Target, a bacterial DUF3224 domain-containing protein: MMTRKSAFKITHWEEQDNEQWAGGKLTRTLATKEFTGELEGTAALEAIMLRLPGDDGVMSYVGVERIQCAIDGREGTFILTHHAEARRDERQATWKILPGSGTGGLTGIHGSGSITPDHDFILTYAFDEQ

Starting binder, a nanobody (VHH): QVQLQESGGGLVQAGGSLRLSCKASGIPVIINEMTWYRQAPGKERELVALIFGKDYTYTVDSVKGRFTISRDNVQNTVYLEMNNLKPEDTAVYYCNAIQFISFTGYWGQGTQVTVSS

Computed backbone of the complex, before any changes:
């Protein structure tokens, strides 16, 4: 597996729909990103965000992110799926390259992504054999 | 780099008012849950108020009706309006951000609020 690091910024953030009830708030969110560094490109994320009520700080989201990029001399797209939870003092996040989602030079890509404390994107990936 | 910088603290007499500011750089405040915490000497840090999304705010009961959190997306700043201050409100006030995408947390350095009797 190869590991690559990129800086990124959020270029657009749009809260489209939300629903509030006694059990919390659900928000449909669209976001776009720009990556620079070892992965160069753009992304669009569609997410459903949940915030539970109270001061416990419980949040969760799921999302689907389409990344269009150049990495290691290859160009194409892939899908990164997101599942994350946060509590006041605990955070868990899983970002996976959806197997079979790669296009063009990224056909057969698989792996995972993460964000460093310095807000850098880390992609760990390989290609399917054959 | 994401940075949070608090300002607006100081010394005030009981019954007075202060407005704290938390200016963010490197990230829009709207994509975060923004929270004010405070910590008095010898005590644990406690949540005071938070804001997230377009219009959700929460304020703890001990300061409800006296403190109001708000956000200015153009200036990229979150405010804590503190009215009818009491000596027990004396603390260092911290701004915190949890970014929705990564759930990465960021802290400011704090601003001292001292309320004299």

The site is largely a surface of β-strands, where the target's Ile10, Trp13, Met49 and Met59 offer hydrophobic contact and its Lys25 and Arg51 offer positive charge. The nanobody meets it mainly through its three binding loops, CDR1 to CDR3, and is numbered sequentially, not by an antibody scheme. All structures and binding effects here are computed predictions, not measurements. Each design makes replacements in the template, the best binder so far, and is compared with it.

Problem 1. Binder Ile27, in CDR1, only grazes target His119. What does p.Ile27Ser do?

Solution. The predicted effect is neutral, and the template stays. Ser27 makes no lasting contact, while binder Ile30 takes over from Ile31 against target Ile10 and Trp13. The isoleucine apparently contributes little in this setting.

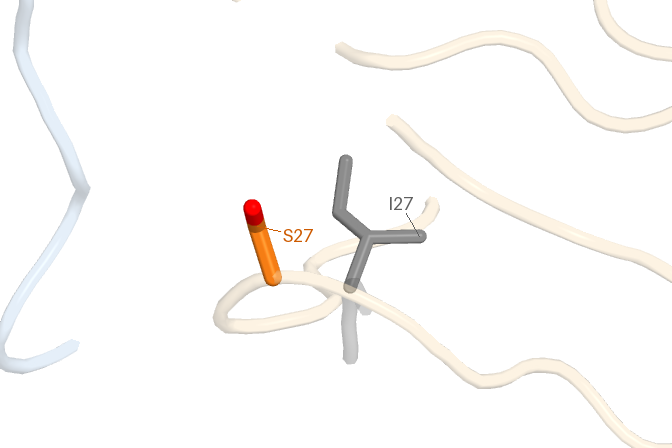
p.Ile27Ser, with the old binder laid onto the new pose and the old side chain gray, the new orange; target residues, blue in close-ups, are too distant to be drawn here. These views use one predicted model apiece and draw its polar contacts as dashes; some don't hold up in repeat predictions, and the text doesn't count them.

Problem 2. In CDR2, Tyr58 rests against the target loop at Gly54 and Asp55. How does p.Tyr58Asp fare?

Solution. It ties with the template in silico and is not kept. Asp58 has no steady partner, and the salt bridge from binder Asp55 to target Lys25 also goes. Neither contact seems essential here.

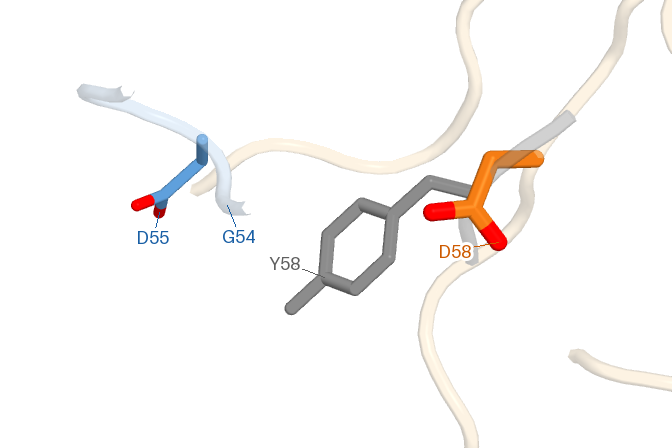
p.Tyr58Asp beside target Gly54 and Asp55.

Problem 3. The CDR2 residue Tyr56 lies against target Lys25. What follows from p.Tyr56Lys?

Solution. The predicted effect is strongly negative, and the design is dropped. It cannot be placed reliably on the target, so its contacts are unknown. Trading an aromatic ring for a positive charge beside a lysine may cause repulsion.

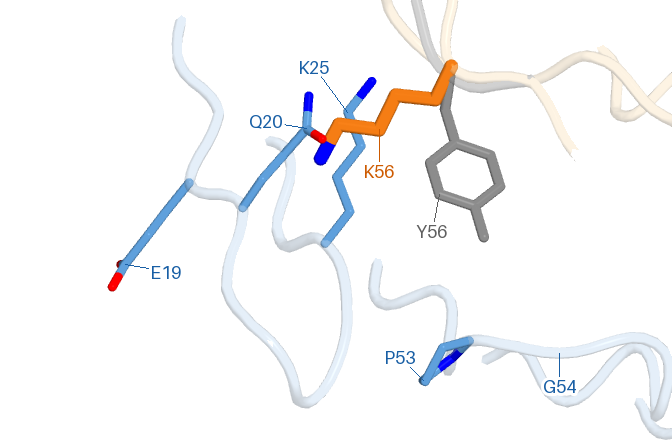
p.Tyr56Lys laid onto the earlier design's pose, near target Glu19, Gln20, Lys25, Pro53 and Gly54.

Problem 4. Binder Leu50, in CDR2, makes only marginal contact with target Arg51. What is the effect of p.Leu50Phe?

Solution. This design far outperforms the template in silico and replaces it. Phe50 sits against Arg51, and binder Phe52 gains contact with target Leu50 and Met59. A broad aromatic face suits arginine's flat, charged end, which plausibly explains the gain.

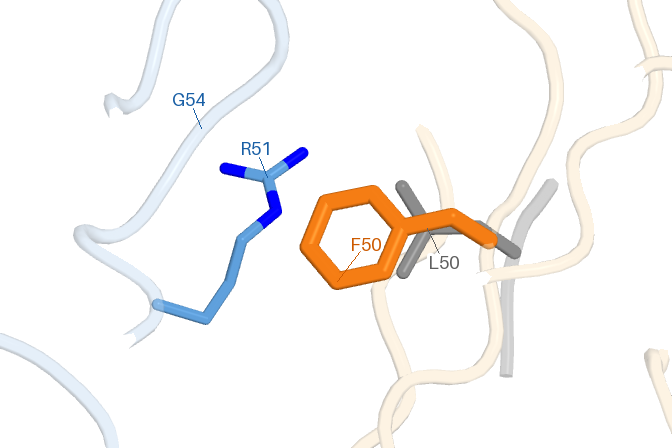
p.Leu50Phe with target Arg51 and Gly54.

Problem 5. With binder Phe50 now against target Arg51, how does p.Phe50Gly compare?

Solution. It underperforms badly in silico, so Phe50 stays. Gly50 has no stable contact and binder Phe52 loses its added ones, although binder Tyr58 now hydrogen-bonds to Arg51. That bond evidently cannot make up for the missing ring.

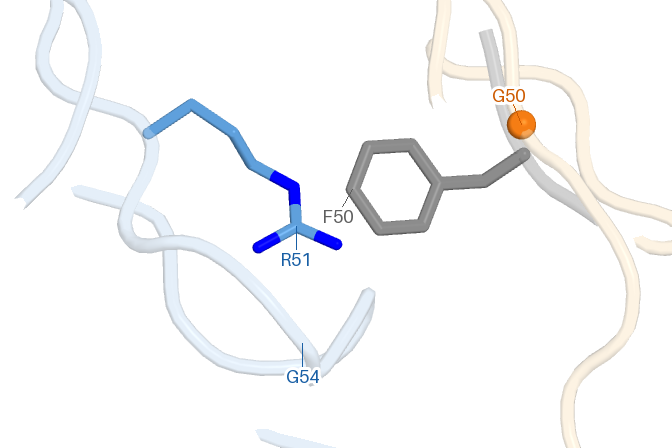
p.Phe50Gly with target Arg51 and Gly54.

Problem 6. Ile31 in CDR1 touches target Ile10 and Trp13. What happens with p.Ile31Trp?

Solution. A large negative effect is predicted, and the template is retained. Trp31 touches the same residues, while binder Tyr106 loses a hydrogen bond to the backbone of target Pro117. The contacts explain little, but the bulky ring may disturb how the loops sit.

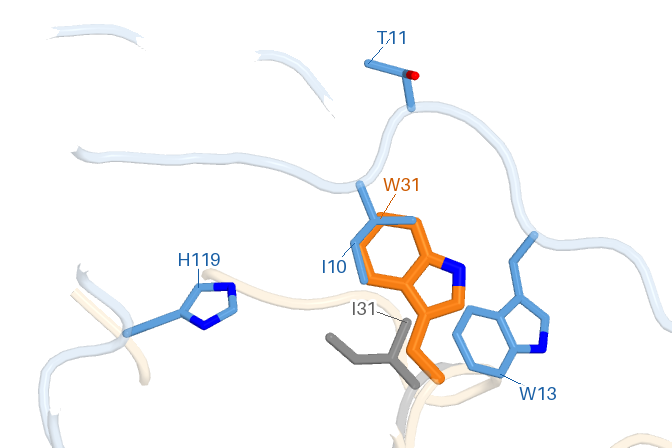
p.Ile31Trp among target Ile10, Thr11, Trp13 and His119.

Problem 7. Phe52 in CDR2 contacts target Lys25, Met49, Leu50, Arg51 and Met59. In CDR3, Phe100 meets target Trp13 and Met49, Ser102 meets Ile115, and Ile101 touches Trp13 and Trp95 while its backbone hydrogen-bonds to Tyr61. What does p.Phe52Tyr/p.Phe100Leu/p.Ile101Met/p.Ser102Gly do?

Solution. The predicted effect is positive, and all four replacements enter the template. Tyr52 keeps target Arg51 and Met59, and Leu100 keeps Trp13 and Met49. Met101 reaches target Ile10, Lys33, Leu45 and Trp95, and Gly102 now supplies the backbone bond to Tyr61. Flexible methionine and glycine may help the loop settle into this mostly hydrophobic patch, but no single replacement can be credited.

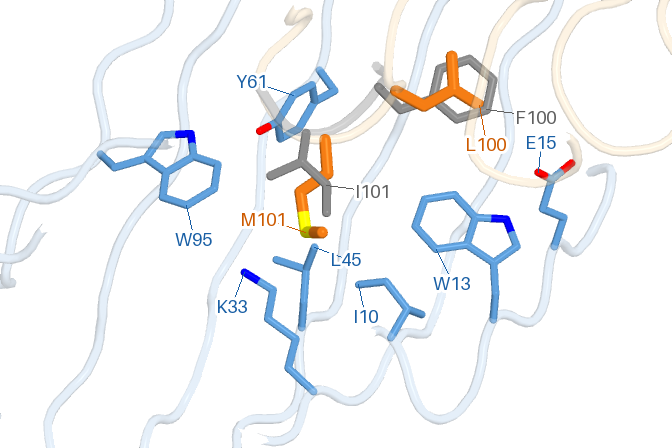
p.Ile101Met and p.Phe100Leu among target Ile10, Trp13, Lys33, Leu45, Tyr61 and Trp95.

Problem 8. Tyr106 in CDR3 hydrogen-bonds to the backbone of target Pro117. How does p.Tyr106Lys perform?

Solution. It outperforms the template in silico and is carried forward. Lys106 lies along Pro117 and forms a salt bridge with target Asp118, which binder Val2 now also touches and binds through a backbone hydrogen bond. Pairing a positive charge with this acidic loop probably drives the gain.

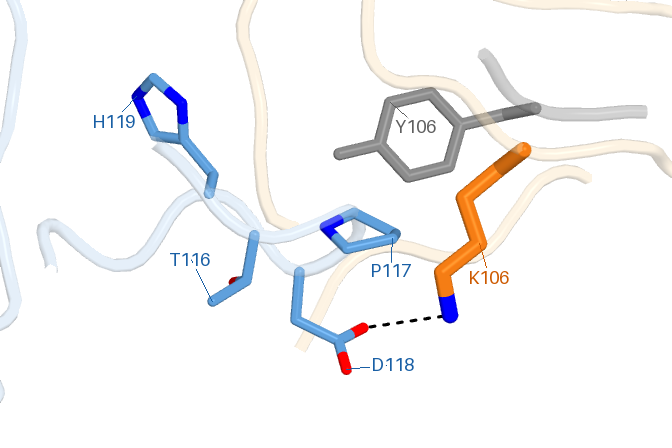
p.Tyr106Lys beside target Thr116, Pro117, Asp118 and His119.

Problem 9. Gly105, also in CDR3, just brushes target Arg91 and Pro117. What comes of p.Gly105Glu?

Solution. The predicted effect is neutral, so Gly105 remains. Glu105 does form a salt bridge with Arg91, but binder Glu33 loses contact with target Met59. The gain may be offset, or the charge pair may barely repay the cost of shedding water.

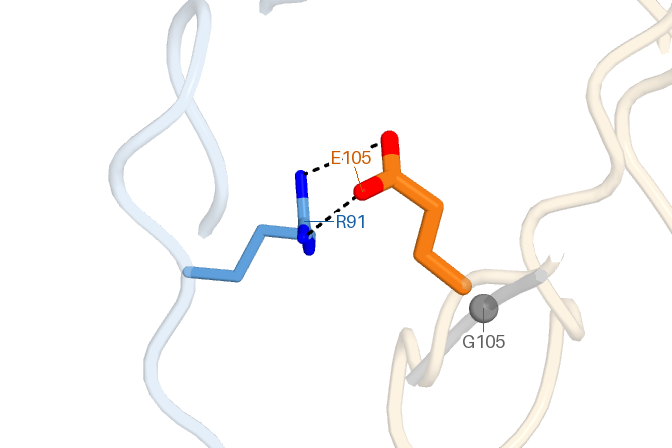
p.Gly105Glu with target Arg91.

Problem 10. Binder Asp55, in CDR2, forms a salt bridge with target Lys25 but lies near the like charge of target Glu15. What does p.Asp55Gly do?

Solution. The design underperforms in silico and is set aside. Gly55 holds no contact, and its neighbor Tyr56 loses touch with target Gly23 and Gly24. Since design 2 tolerates losing the same salt bridge, a looser CDR2 loop may be part of the cost.

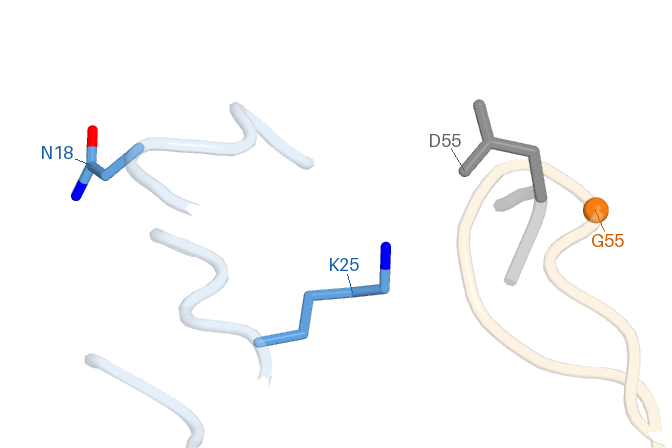
p.Asp55Gly near target Asn18 and Lys25.

Problem 11. Glu33 in CDR1 forms a salt bridge with target Arg51 and touches Met59, and binder Tyr52 contacts both. Binder Asp55 pairs with target Lys25, and the Gly102 backbone bonds to target Tyr61. How does p.Glu33Arg/p.Tyr52Thr/p.Asp55Glu/p.Gly102Ala fare?

Solution. The predicted effect is heavily negative, and nothing is kept. Arg33 bonds to the backbone of target Gly57 and Arg88 instead, and binder Phe50 leaves Arg51, though Thr52 hydrogen-bonds to it. Glu55 scarcely reaches Lys25, and Ala102 touches target Trp95 and Ile115. Reversing the charge beside Arg51 is a likely culprit, but it is not isolated here.

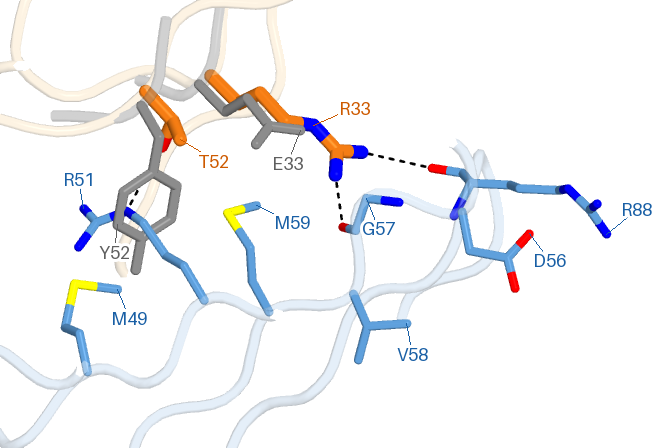
p.Glu33Arg and p.Tyr52Thr near target Met49, Arg51, Gly57, Met59 and Arg88.

Problem 12. Binder Glu33 pairs with target Arg51 and leans on Met59. What is the result of p.Glu33Trp?

Solution. It underperforms by a wide margin in silico, leaving the template unchanged. Trp33 touches target Gly57 and Met59 but cannot form the salt bridge, and binder Asp55 loses its own to Lys25. Together with design 11, this suggests that position 33 needs a negative charge more than bulk.

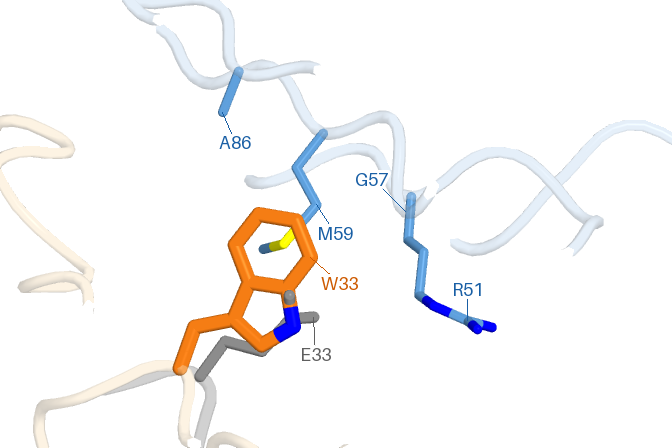
p.Glu33Trp among target Arg51, Gly57, Met59 and Ala86.

Problem 13. Binder Tyr58 still rests on target Gly54 and Asp55. What does p.Tyr58Gly do?

Solution. In silico the design is level with the template, which stays. Gly58 makes no lasting contact. With aspartate also tolerated, the ring's contact with this loop appears dispensable.

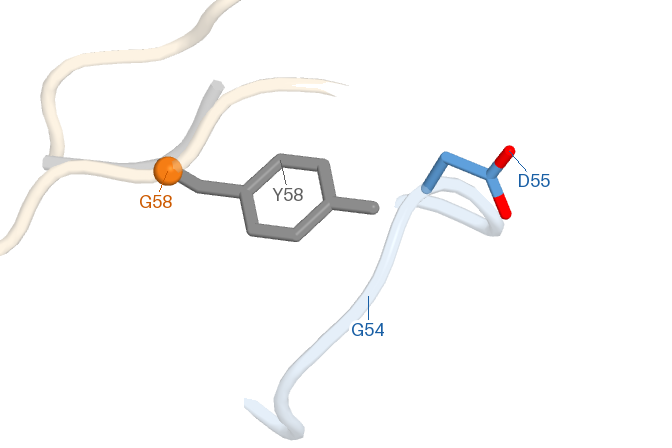
p.Tyr58Gly beside target Gly54 and Asp55.

Problem 14. Ile30 in CDR1 lies against target Trp13. How does p.Ile30Gln compare?

Solution. The predicted effect is negligible, and Ile30 is retained. Gln30 only skims Trp13, but binder Ile31 and Leu100 still cover that ring, which may make this contact redundant.

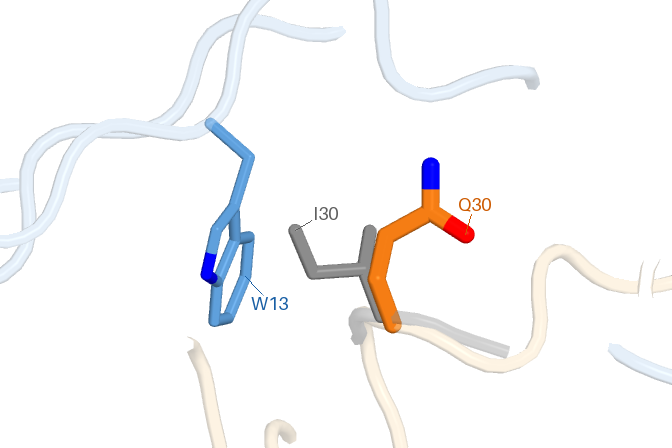
p.Ile30Gln with target Trp13.

Problem 15. Binder Phe50 meets target Arg51, and binder Asp55 pairs with Lys25. In CDR3, Leu100 touches target Trp13 and Met49, while Thr104 lies along Ile115, Thr116 and Pro117. What follows from p.Phe50Leu/p.Asp55Asn/p.Leu100Phe/p.Thr104Val?

Solution. A strongly negative effect is predicted, and the design is discarded. Leu50 still touches Arg51, and Asn55 hydrogen-bonds to target Gln20 and Lys25. Phe100 leaves Trp13 for target Met59, Ser60, Tyr61 and Ala86 while keeping Met49, and Val104 loses Thr116. Undoing the replacement from design 4 probably contributes, though the effects cannot be separated.

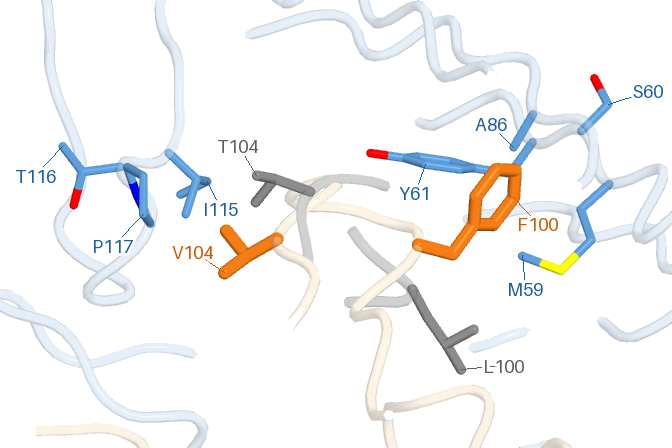
p.Leu100Phe and p.Thr104Val near target Met59, Tyr61, Ala86, Ile115, Thr116 and Pro117.

Problem 16. Binder Ile31 contacts target Ile10 and Trp13. What happens with p.Ile31Val?

Solution. The design matches the template in silico and is not adopted. Val31 keeps both partners. Set beside the tryptophan result, this suggests that a compact aliphatic side chain is what fits.

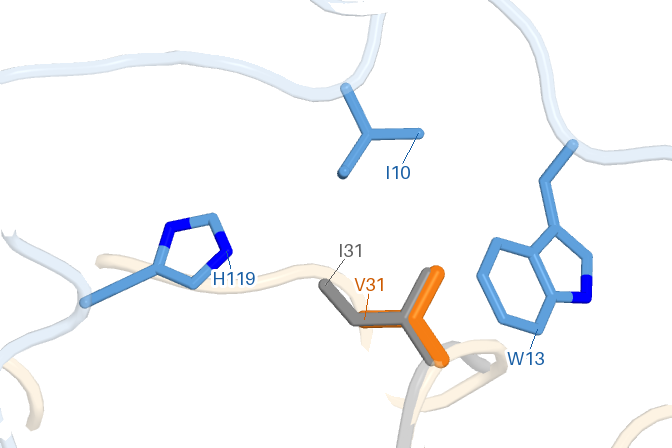
p.Ile31Val with target Ile10, Trp13 and His119.

Problem 17. Gln99 in CDR3 touches target Ile115 and hydrogen-bonds to His119 and the Thr116 backbone. Binder Phe50 meets target Arg51, Thr104 lines target Ile115 to Pro117, and Lys106 touches Pro117 and pairs with Asp118. What does p.Phe50Leu/p.Gln99Asp/p.Thr104Val/p.Lys106Tyr do?

Solution. It underperforms severely in silico, so the template stands. Leu50 still meets Arg51, but Asp99 keeps only His119 and Val104 only Ile115. Tyr106 bonds to the Pro117 backbone, and the salt bridge to Asp118 is gone. Reversing two favorable replacements could account for much of the loss, so positions 99 and 104 cannot be judged alone.

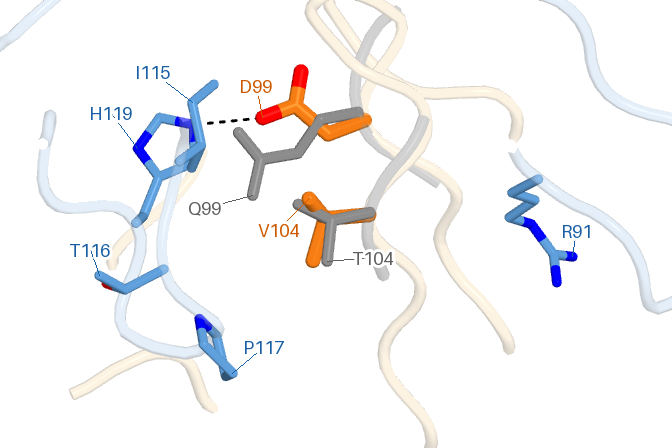
p.Thr104Val and p.Gln99Asp near target Arg91, Ile115, Thr116, Pro117 and His119.

Problem 18. In the current template, binder Ile27 rests against target His119. What is the effect of p.Ile27Thr?

Solution. The predicted effect is large and negative, and Ile27 stays. Thr27 has no steady contact, and binder Val2 loses its hold on target Asp118. Serine is tolerated in design 1, where Ile27 hardly reaches His119, so the isoleucine may matter only once this edge of the interface is engaged.

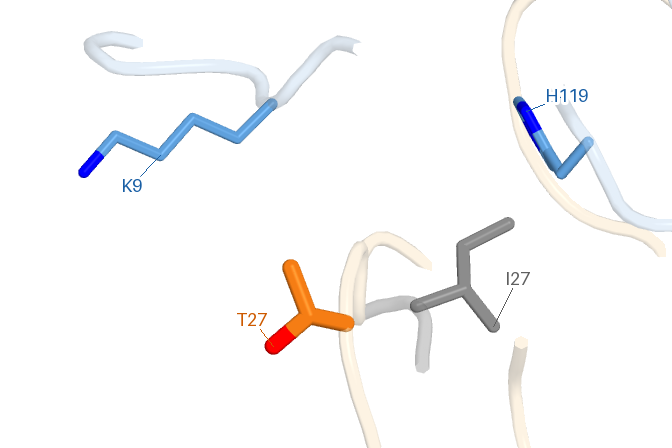
p.Ile27Thr near target Lys9 and His119.

The best binder overall is design 8, which carries p.Leu50Phe/p.Phe52Tyr/p.Phe100Leu/p.Ile101Met/p.Ser102Gly/p.Tyr106Lys. It far outperforms the starting nanobody in silico, and its interface is predicted with confidence.

Its sequence: QVQLQESGGGLVQAGGSLRLSCKASGIPVIINEMTWYRQAPGKERELVAFIYGKDYTYTVDSVKGRFTISRDNVQNTVYLEMNNLKPEDTAVYYCNAIQLMGFTGKWGQGTQVTVSS

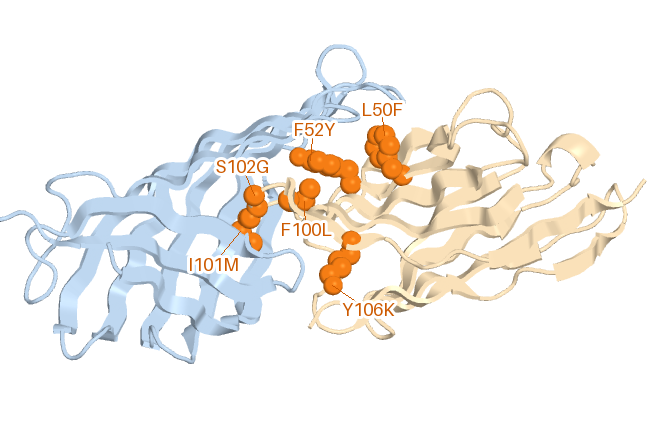
The final complex, with the target pale blue, the binder pale orange and the side chains that differ from the start as orange spheres.

Around target Arg51, the predictions favor an aromatic ring at binder position 50 and an acid at 33, with Tyr52 alongside. Near target Lys25 they favor keeping binder Asp55 and Tyr56. At the target's Pro117 to His119 loop they favor a positive side chain at 106 to meet Asp118, supported by the hydrophobic Ile27.

On the hydrophobic strands, the favored binder has a compact aliphatic residue at 31 against target Ile10 and Trp13, and Leu100, Met101 and Gly102 in CDR3, a set tested only together with Tyr52. Binder Phe103 spreads from target Met59 and Tyr61 to Arg91, but it is never varied. Positions 30, 58 and 105 tolerate the replacements tried without gaining from them.

The predictions argue against shrinking position 50, losing the acid at 33, and placing tryptophan at 31, glycine at 55 or lysine at 56. They also argue against a small polar residue at 27 once the binder engages target Asp118 and His119.